The surface this binder covers is a mostly helical face of a winged helix-turn-helix transcriptional regulator from Chitinimonas koreensis. It is rich in leucine and other nonpolar side chains, with acidic and polar residues scattered among them. The binder is a 73-residue miniprotein that lays two helices, joined by a loop, across this face. Every structure and every effect on binding described here is predicted by computation, and none has been measured.

Target sequence: MPSTTPPAPPPAARPPIYDEDCAERRIVMLLNAKWAPLLLCALRAGTLRASQLQRCLPGISKTMLTQRLRELERDGLLTRASVPGTPPQVECTLTPLGRTVAEPLAQLCDWAARHGDELDEIECNRLTAGAAGKQS

Starting binder sequence: SLSAVLRRFIRDVERAFARFWEKVLEIVREHGGSPEAIRLVEREVDRFVRRLERILQRFLRDLREAREEEAAN

Here is the predicted structure of the unmutated complex.
Amino acid sequence: MPSTTPPAPPPAARPPIYDEDCAERRIVMLLNAKWAPLLLCALRAGTLRASQLQRCLPGISKTMLTQRLRELERDGLLTRASVPGTPPQVECTLTPLGRTVAEPLAQLCDWAARHGDELDEIECNRLTAGAAGKQS
Amino acid sequence: SLSAVLRRFIRDVERAFARFWEKVLEIVREHGGSPEAIRLVEREVDRFVRRLERILQRFLRDLREAREEEAAN
Repeated sequence: MPSTTPPAPPPAARPPIYDEDCAERRIVMLLNAKWAPLLLCALRAGTLRASQLQRCLPGISKTMLTQRLRELERDGLLTRASVPGTPPQVECTLTPLGRTVAEPLAQLCDWAARHGDELDEIECNRLTAGAAGKQS
Repeated sequence: SLSAVLRRFIRDVERAFARFWEKVLEIVREHGGSPEAIRLVEREVDRFVRRLERILQRFLRDLREAREEEAAN
């Protein structure tokens, strides 16, 4: 009975853009977590081509993006598949394990988005402390 | 002080995240992407989320207290 009414296909979600000013990117970078958490969070939107992922993360180099995607695939968190095209591209999709790992990362990003003033204060404090004492 | 509260927060979250990430990689190395790996990672997610909630709530309380102390002086 329930199997005769499958859920609607997932809505086409627009992938996020994590520019350097957005809270999500700022908290991830403050933790010295490289690009991987943001890539996993972006892929929650669905299957994305590598070019789409690069646009999600302005400033990431193609070399760094490729390396991080290979690492995440090796770790079983996403799959990569070749897509015919001009030029040919790789599509990336979260595995079930990758979706599980992405959940708490998304919660941290959501917290950051609600607490931008606190992020500003943290970043200001680090810049002030760096200028005053870290230069030795 | 305010500065100490801010630094402690980042250190605590960074440590919690690193522990979580290391556990995920350990599970993947031992179990791959199997259903058992998913169950084990779900437990690590729960532990990480609970730890984060404690860190975040303490941060907001300590920050409020530090701001009130500076405003009073």

Each step mutates the baseline, meaning the best design up to that point, and is judged against it.

Step 1 makes V28A in the binder's first helix, where Val28 rests against the target's Asp75. The mutant comes out far behind in the prediction. It has no reliable placement on the target, so its contacts cannot be read. Alanine lacks both methyl branches of valine, and the lost bulk may matter either at the interface or within the binder's own fold.

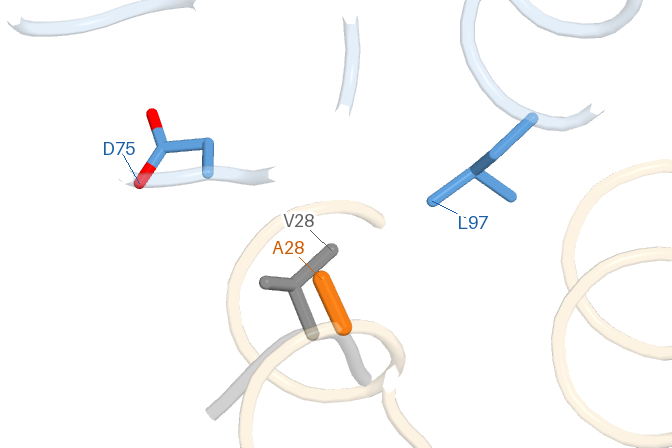
V28A beside target Asp75 and Leu97, with the old side chain in gray, the new one in orange and target residues in blue. In every panel, a dashed line is a polar contact in that particular model; the description keeps to bonds found in a majority of the models.

Step 2 tries E14F/F17Y, also in the first helix. Glu14 touches target Leu31 and hydrogen-bonds to Asn32, while binder Phe17 lies against target Ala33, Pro37 and Leu105. The result is expected to be a much weaker binder, and no trustworthy complex emerges. A phenylalanine side chain cannot keep the hydrogen bond, and tyrosine brings a hydroxyl into nonpolar surroundings, but this step cannot separate the two effects.

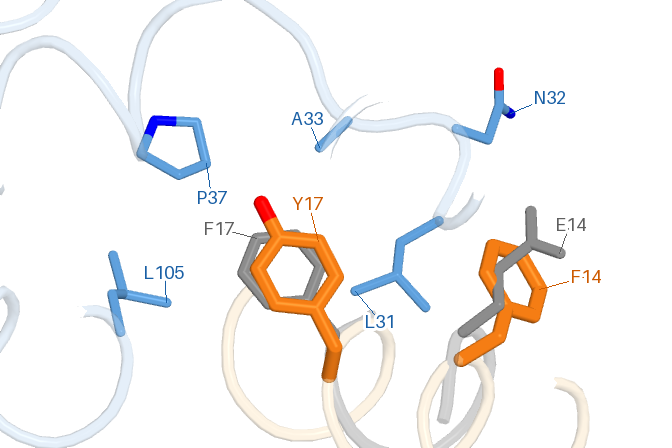
E14F/F17Y with target Leu31, Asn32, Ala33, Pro37 and Leu105.

Step 3 is L2M, near the binder's amino terminus, where Leu2 has no consistent contact with the target. In the prediction it falls far behind, and its position on the target becomes uncertain. The contacts do not explain so large a loss from so mild a mutation.

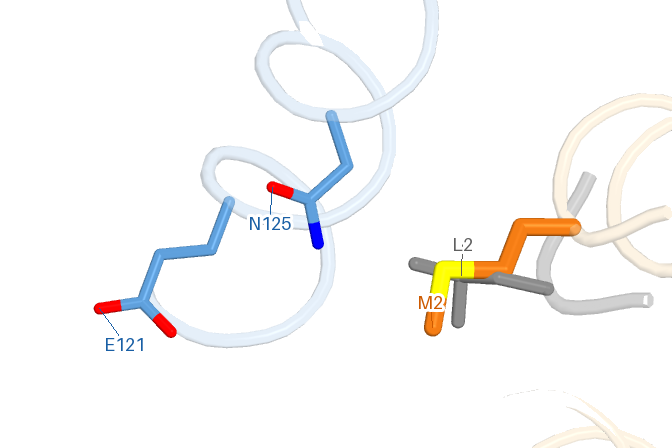
L2M with target Glu121 and Asn125.

Step 4 moves to the binder's second helix with V45F. Val45 sits against target Thr100 and Pro104. A far weaker binder is expected, with no dependable bound arrangement to inspect. The valine probably occupies a spot where binder and target helices approach closely, leaving too little room for a ring.

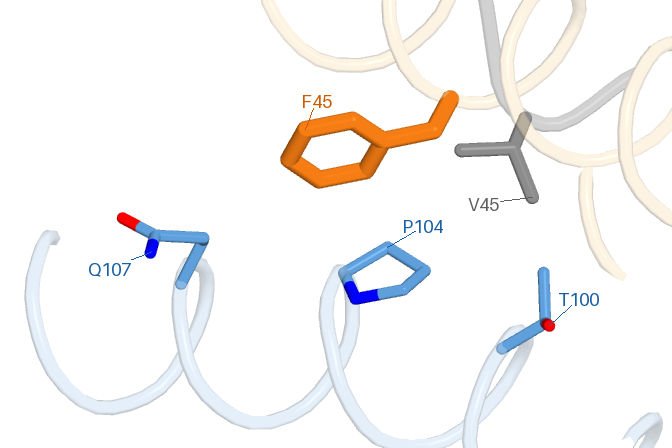
V45F with target Thr100, Pro104 and Gln107.

Step 5 makes W21M in the first helix, where Trp21 spreads over target Ala36, Leu40 and Val101. The prediction puts this design far behind the baseline and cannot place it with confidence. Methionine is nonpolar too, but its thin, flexible chain is probably a poor substitute for the broad, rigid indole that links these separate stretches of the target.

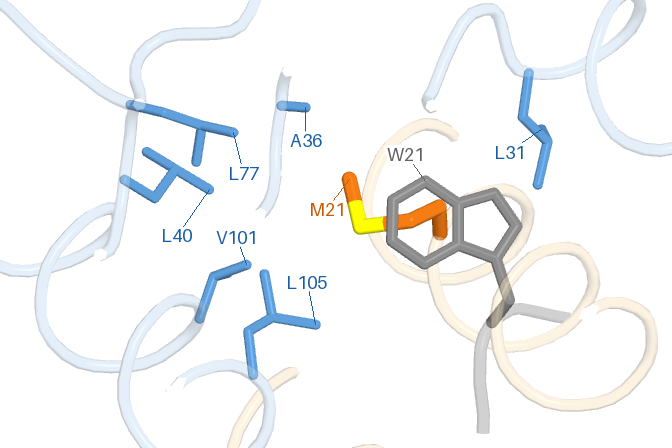
W21M among target Leu31, Ala36, Leu40, Leu77, Val101 and Leu105.

Step 6 tries V45W, replacing the binder valine that meets target Thr100 and Pro104. This design is expected to bind much more weakly, and its docking is unresolved. Two aromatic replacements now give the same result, which supports the inference that space here is limited.

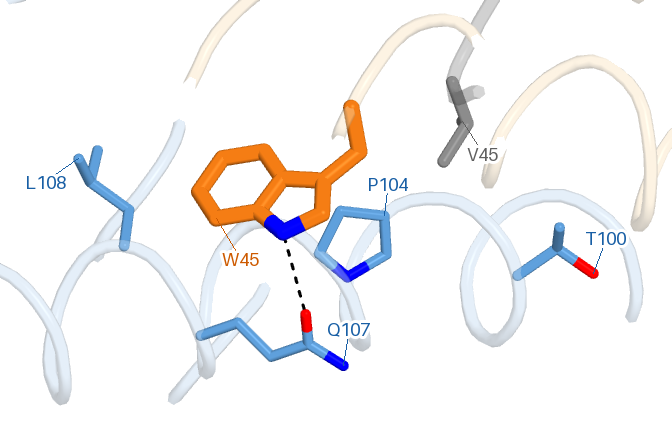
V45W with target Thr100, Pro104, Gln107 and Leu108.

Step 7 is L6G, early in the first helix, where Leu6 leans on target Glu121, Ile122 and Asn125. It comes out ahead in the prediction and becomes the baseline. Gly6 only grazes target Ile122, but binder Phe9 gains contact with target Ile27 and Leu119, and binder Leu2 reaches target Asn125. The hydrogen bonds from binder Ser3 to target Asn125 and from binder Glu14 to target Asn32 disappear. Glycine usually destabilizes a helix, so the benefit may come from removing a side chain that keeps its neighbors from settling onto the target.

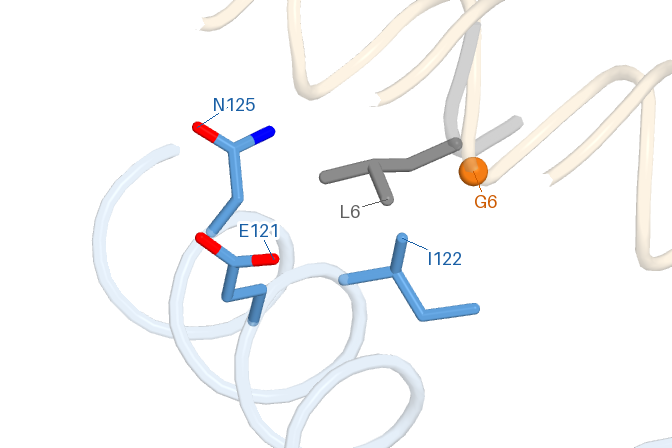
L6G with target Glu121, Ile122 and Asn125.

Step 8 changes both helices with E14D/E42L. Binder Glu14 lies against target Leu31, and binder Glu42 just brushes target Thr100. The pair lands far behind in the prediction, without a credible bound structure. Aspartate has a shorter reach than glutamate and favors helices less, while leucine removes a charge at the edge of the interface. Either could be responsible.

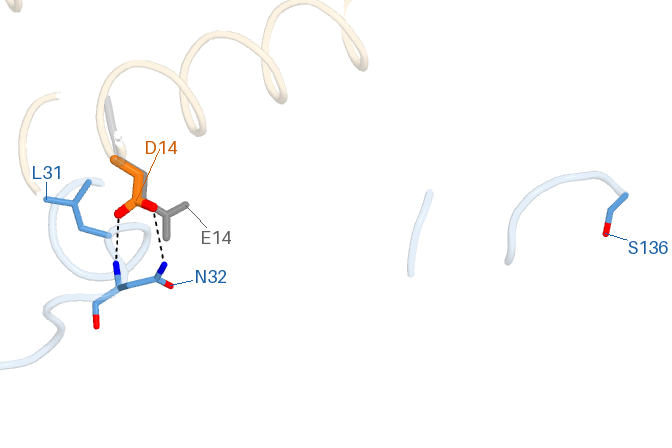
E14D with target Leu31, Asn32 and Ser136.

Step 9 makes F9W in the first helix, where Phe9 nestles among target Ile27, Trp111, Leu119 and Ile122. The mutant is expected to be a far weaker binder. Trp9 keeps these partners except Ile122, and binder Glu14 regains its hydrogen bond to target Asn32. On the second helix, however, binder Leu60 loses its hold on target Trp111, His115 and Glu118. The larger ring plausibly pushes that part of the binder away.

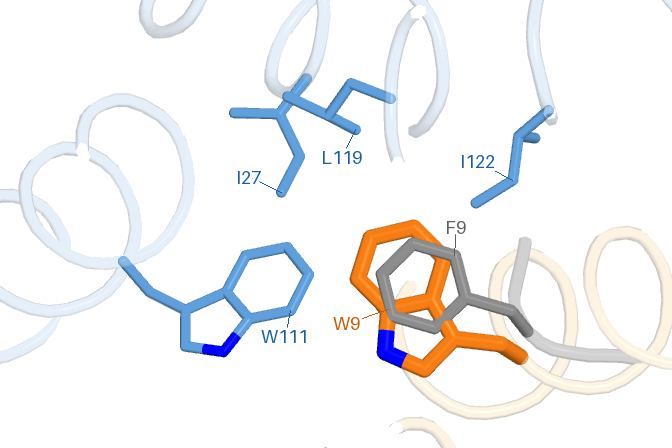
F9W among target Ile27, Trp111, Leu119 and Ile122.

Step 10 is G33T, in the loop between the binder's helices, where Gly33 makes only glancing contact with target Leu97. A stronger binder is expected, and the mutation joins L6G in the baseline. Thr33 rests on Gly76 in a target loop, although binder Trp21 loses contact with target Val101. A small side chain here probably extends the interface onto backbone that the target's glycine leaves exposed.

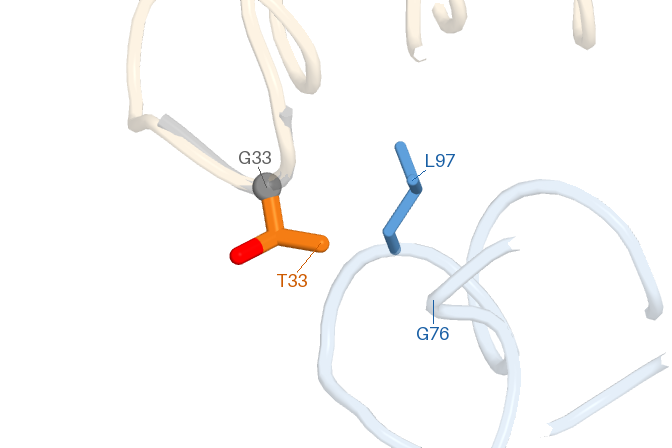
G33T with target Gly76 and Leu97.

Step 11 tries L60Y in the second helix, where Leu60 touches target Trp111, His115 and Glu118. It comes out about level in the prediction and is not kept. Tyr60 hydrogen-bonds to target Trp111 and His115 and still meets Glu118. Binder Leu2 and Ser3 gain contacts with target Asn125, and binder Trp21 recovers target Val101, but binder Leu63 leaves target Glu118. The new hydrogen bonds may do little more than repay the cost of taking polar groups out of water.

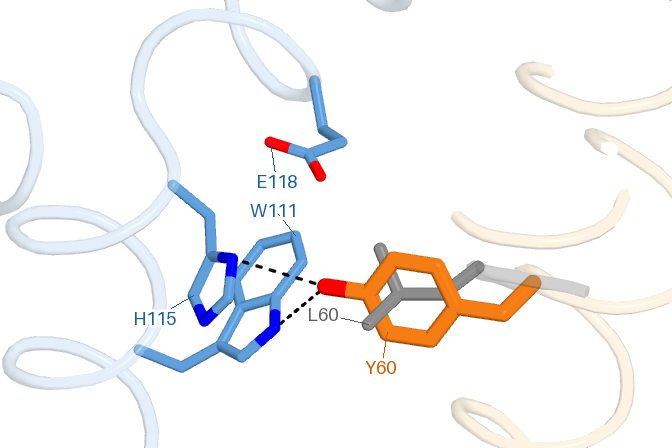
L60Y with target Trp111, His115 and Glu118.

Step 12 makes V13L/E14Q at adjacent positions of the first helix, both of which contact target Leu31. The prediction places the pair ahead, and both mutations enter the baseline. Leu13 reaches target Ile27, while Gln14 hydrogen-bonds to the backbone of target Leu30 and lies against Leu31 and Asn32. Binder Trp21 regains target Val101 and binder Leu56 meets target Leu108, though binder Phe17 loses target Pro37. Leucine offers more reach, and glutamine can donate a hydrogen bond where charged glutamate cannot. Both may help, but neither is tested alone.

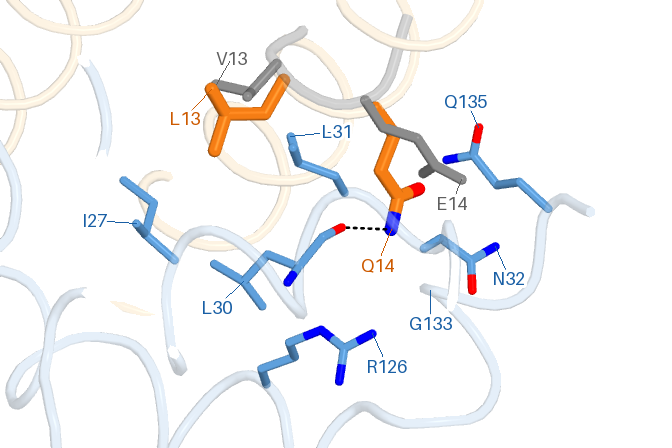
V13L/E14Q with target residues including Ile27, Leu30, Leu31 and Asn32.

Step 13 is S1G, at the binder's first residue, which has no lasting contact with the target. Predicted binding is essentially unchanged, and the baseline keeps serine. Gly1 finds no steady partner either, though binder Phe9 picks up target Ile27. The terminus probably lies too far from the interface for this swap to matter.

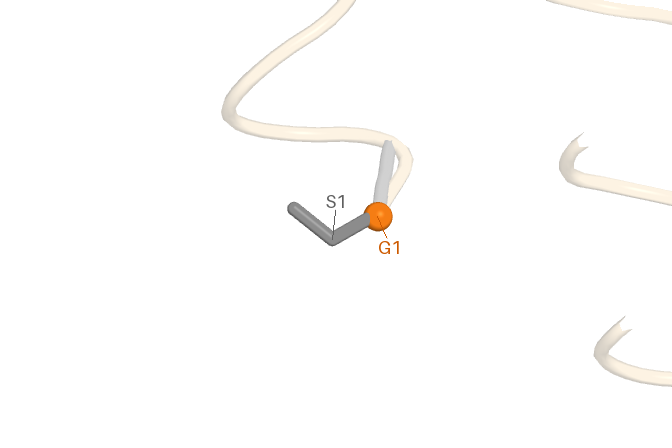
S1G, with no target residue near enough to be drawn.

Step 14 combines L2I/F9Y. Binder Leu2 skims target Glu121, Ile122 and Asn125, and binder Phe9 presses against target Trp111, Leu119 and Ile122. This design is expected to be a weaker binder. Ile2 touches target Glu121, and Tyr9 retains only target Ile122. Binder Gln14 also loses target Asn32, and binder Leu56 loses target Leu108. A hydroxyl may fit poorly in this nonpolar pocket, which would agree with F9W in suggesting little room beyond phenylalanine. L2I could contribute too, especially given the loss with L2M.

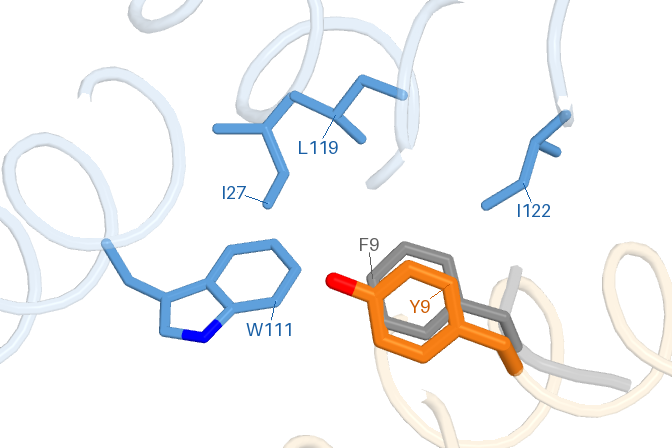
F9Y among target Ile27, Trp111, Leu119 and Ile122.

Step 15 tries F20H/E42H. Binder Phe20 covers target Val101 and Pro104, while binder Glu42 lightly touches target Thr100. The design comes out behind in the prediction. His42 now lies against that threonine and hydrogen-bonds to it, but His20 has no stable partner, and binder Val24 loses target Val101. The likeliest reading is that lost nonpolar packing outweighs a new bond at the rim, although the mutations are not tested separately.

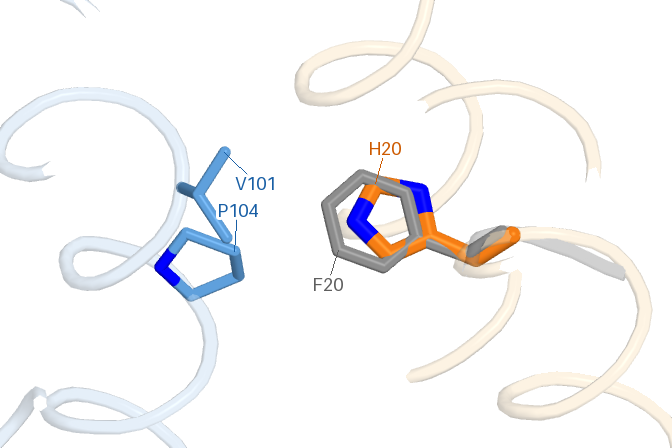
F20H with target Val101 and Pro104.

Step 16 makes F17Y/L63N. Binder Phe17 contacts target Leu31, Ala33 and Leu105, and binder Leu63 contacts target Glu118. The pair is expected to bind about as well as the baseline and is not carried forward. Tyr17 keeps the ring's partners and adds target Pro37, while Asn63 hydrogen-bonds to target Glu121. Binder Ile10 and Leu13 gain target Ile122 and Leu31 respectively, whereas binder Phe9 and Gln14 lose target Leu119 and Asn32. These shifts may cancel. That tyrosine is tolerated here points toward E14F as the trouble in step 2, though the different baseline and partner mutation leave this open.

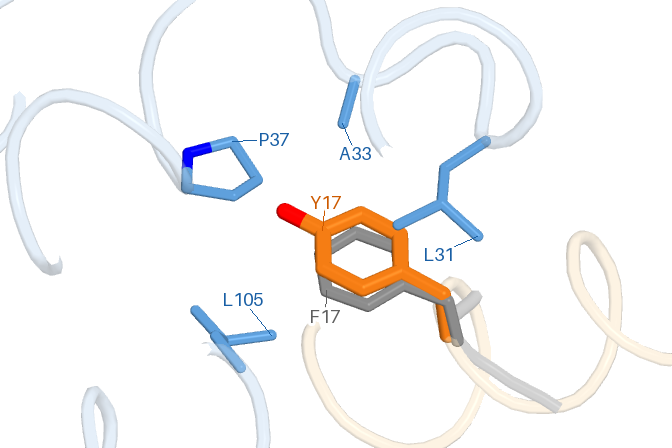
F17Y with target Leu31, Ala33, Pro37 and Leu105.

Step 17 is V28I, at a binder valine that now only brushes target Asp75 and Leu97. The prediction shows a near tie, so valine stays. Ile28 meets both residues more fully and binder Thr33 gains target Leu97, but binder Trp21 loses target Leu72. Together with V28A, this suggests that the position needs about the bulk of valine and gains little from more.

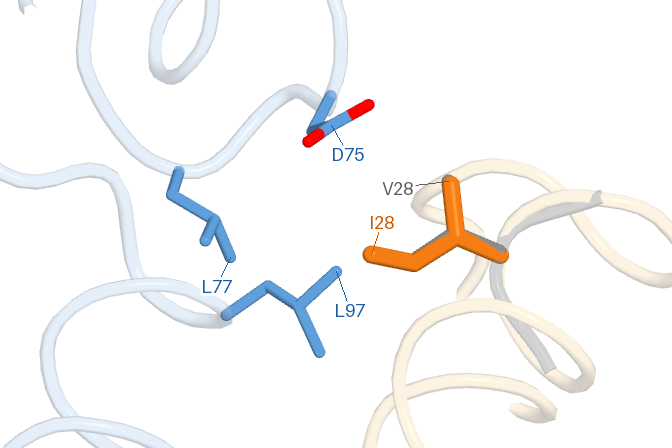
V28I with target Asp75, Leu77 and Leu97.

The best design overall is the baseline set in step 12, carrying L6G/V13L/E14Q/G33T. It is expected to be a far stronger binder than the starting design, and its interface is modelled with confidence.

Final binder sequence: SLSAVGRRFIRDLQRAFARFWEKVLEIVREHGTSPEAIRLVEREVDRFVRRLERILQRFLRDLREAREEEAAN

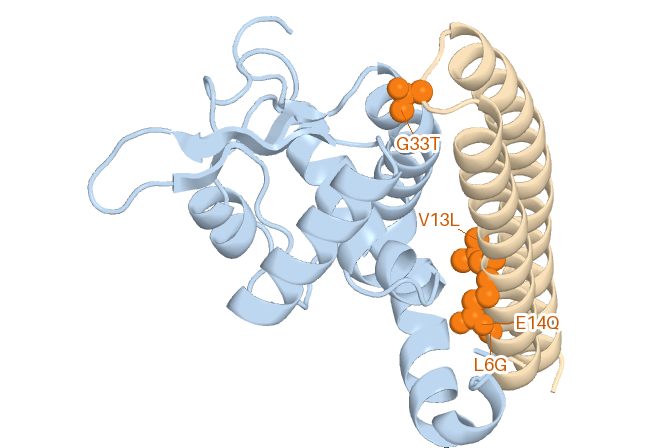
The whole final complex, with the target in pale blue, the binder in pale orange and the side chains that differ from the start as orange spheres.

The predictions favor a binder whose first helix presents a stripe of aromatic side chains to the target's nonpolar face. Binder Phe9 fits against target Trp111, Leu119 and Ile122; binder Phe17 against target Leu31, Ala33 and Leu105; binder Phe20 against target Val101 and Pro104; and binder Trp21 against target Leu40, Leu72, Leu77 and Val101. Among the residues tried, the predictions prefer phenylalanine at position 9, tryptophan at 21 and probably phenylalanine at 20, while 17 appears able to take tyrosine. Around this stripe they favor glycine over leucine at 6, leucine at 13 together with glutamine at 14, valine or isoleucine at 28, and threonine at 33 facing target Gly76.

On the second helix, the favored design keeps a compact valine at 45 against target Thr100 and Pro104. Binder Leu56, Phe59 and Leu60 gather around target Trp111, with tyrosine an even trade at 60. Binder Ile38 and Val41 cover target Leu97, and binder Arg67 forms a salt bridge with target Glu121, though no step tests these positions.

The predictions argue against aromatic rings at binder position 45, a larger ring at 9, less bulk at 21 or 28, and probably a polar ring at 20. Binder Leu2 is also best left alone, for reasons the contacts do not reveal. Added hydrogen bonds are no guarantee of better predicted binding on this surface, and the favored designs are those that keep the aromatic stripe closely seated.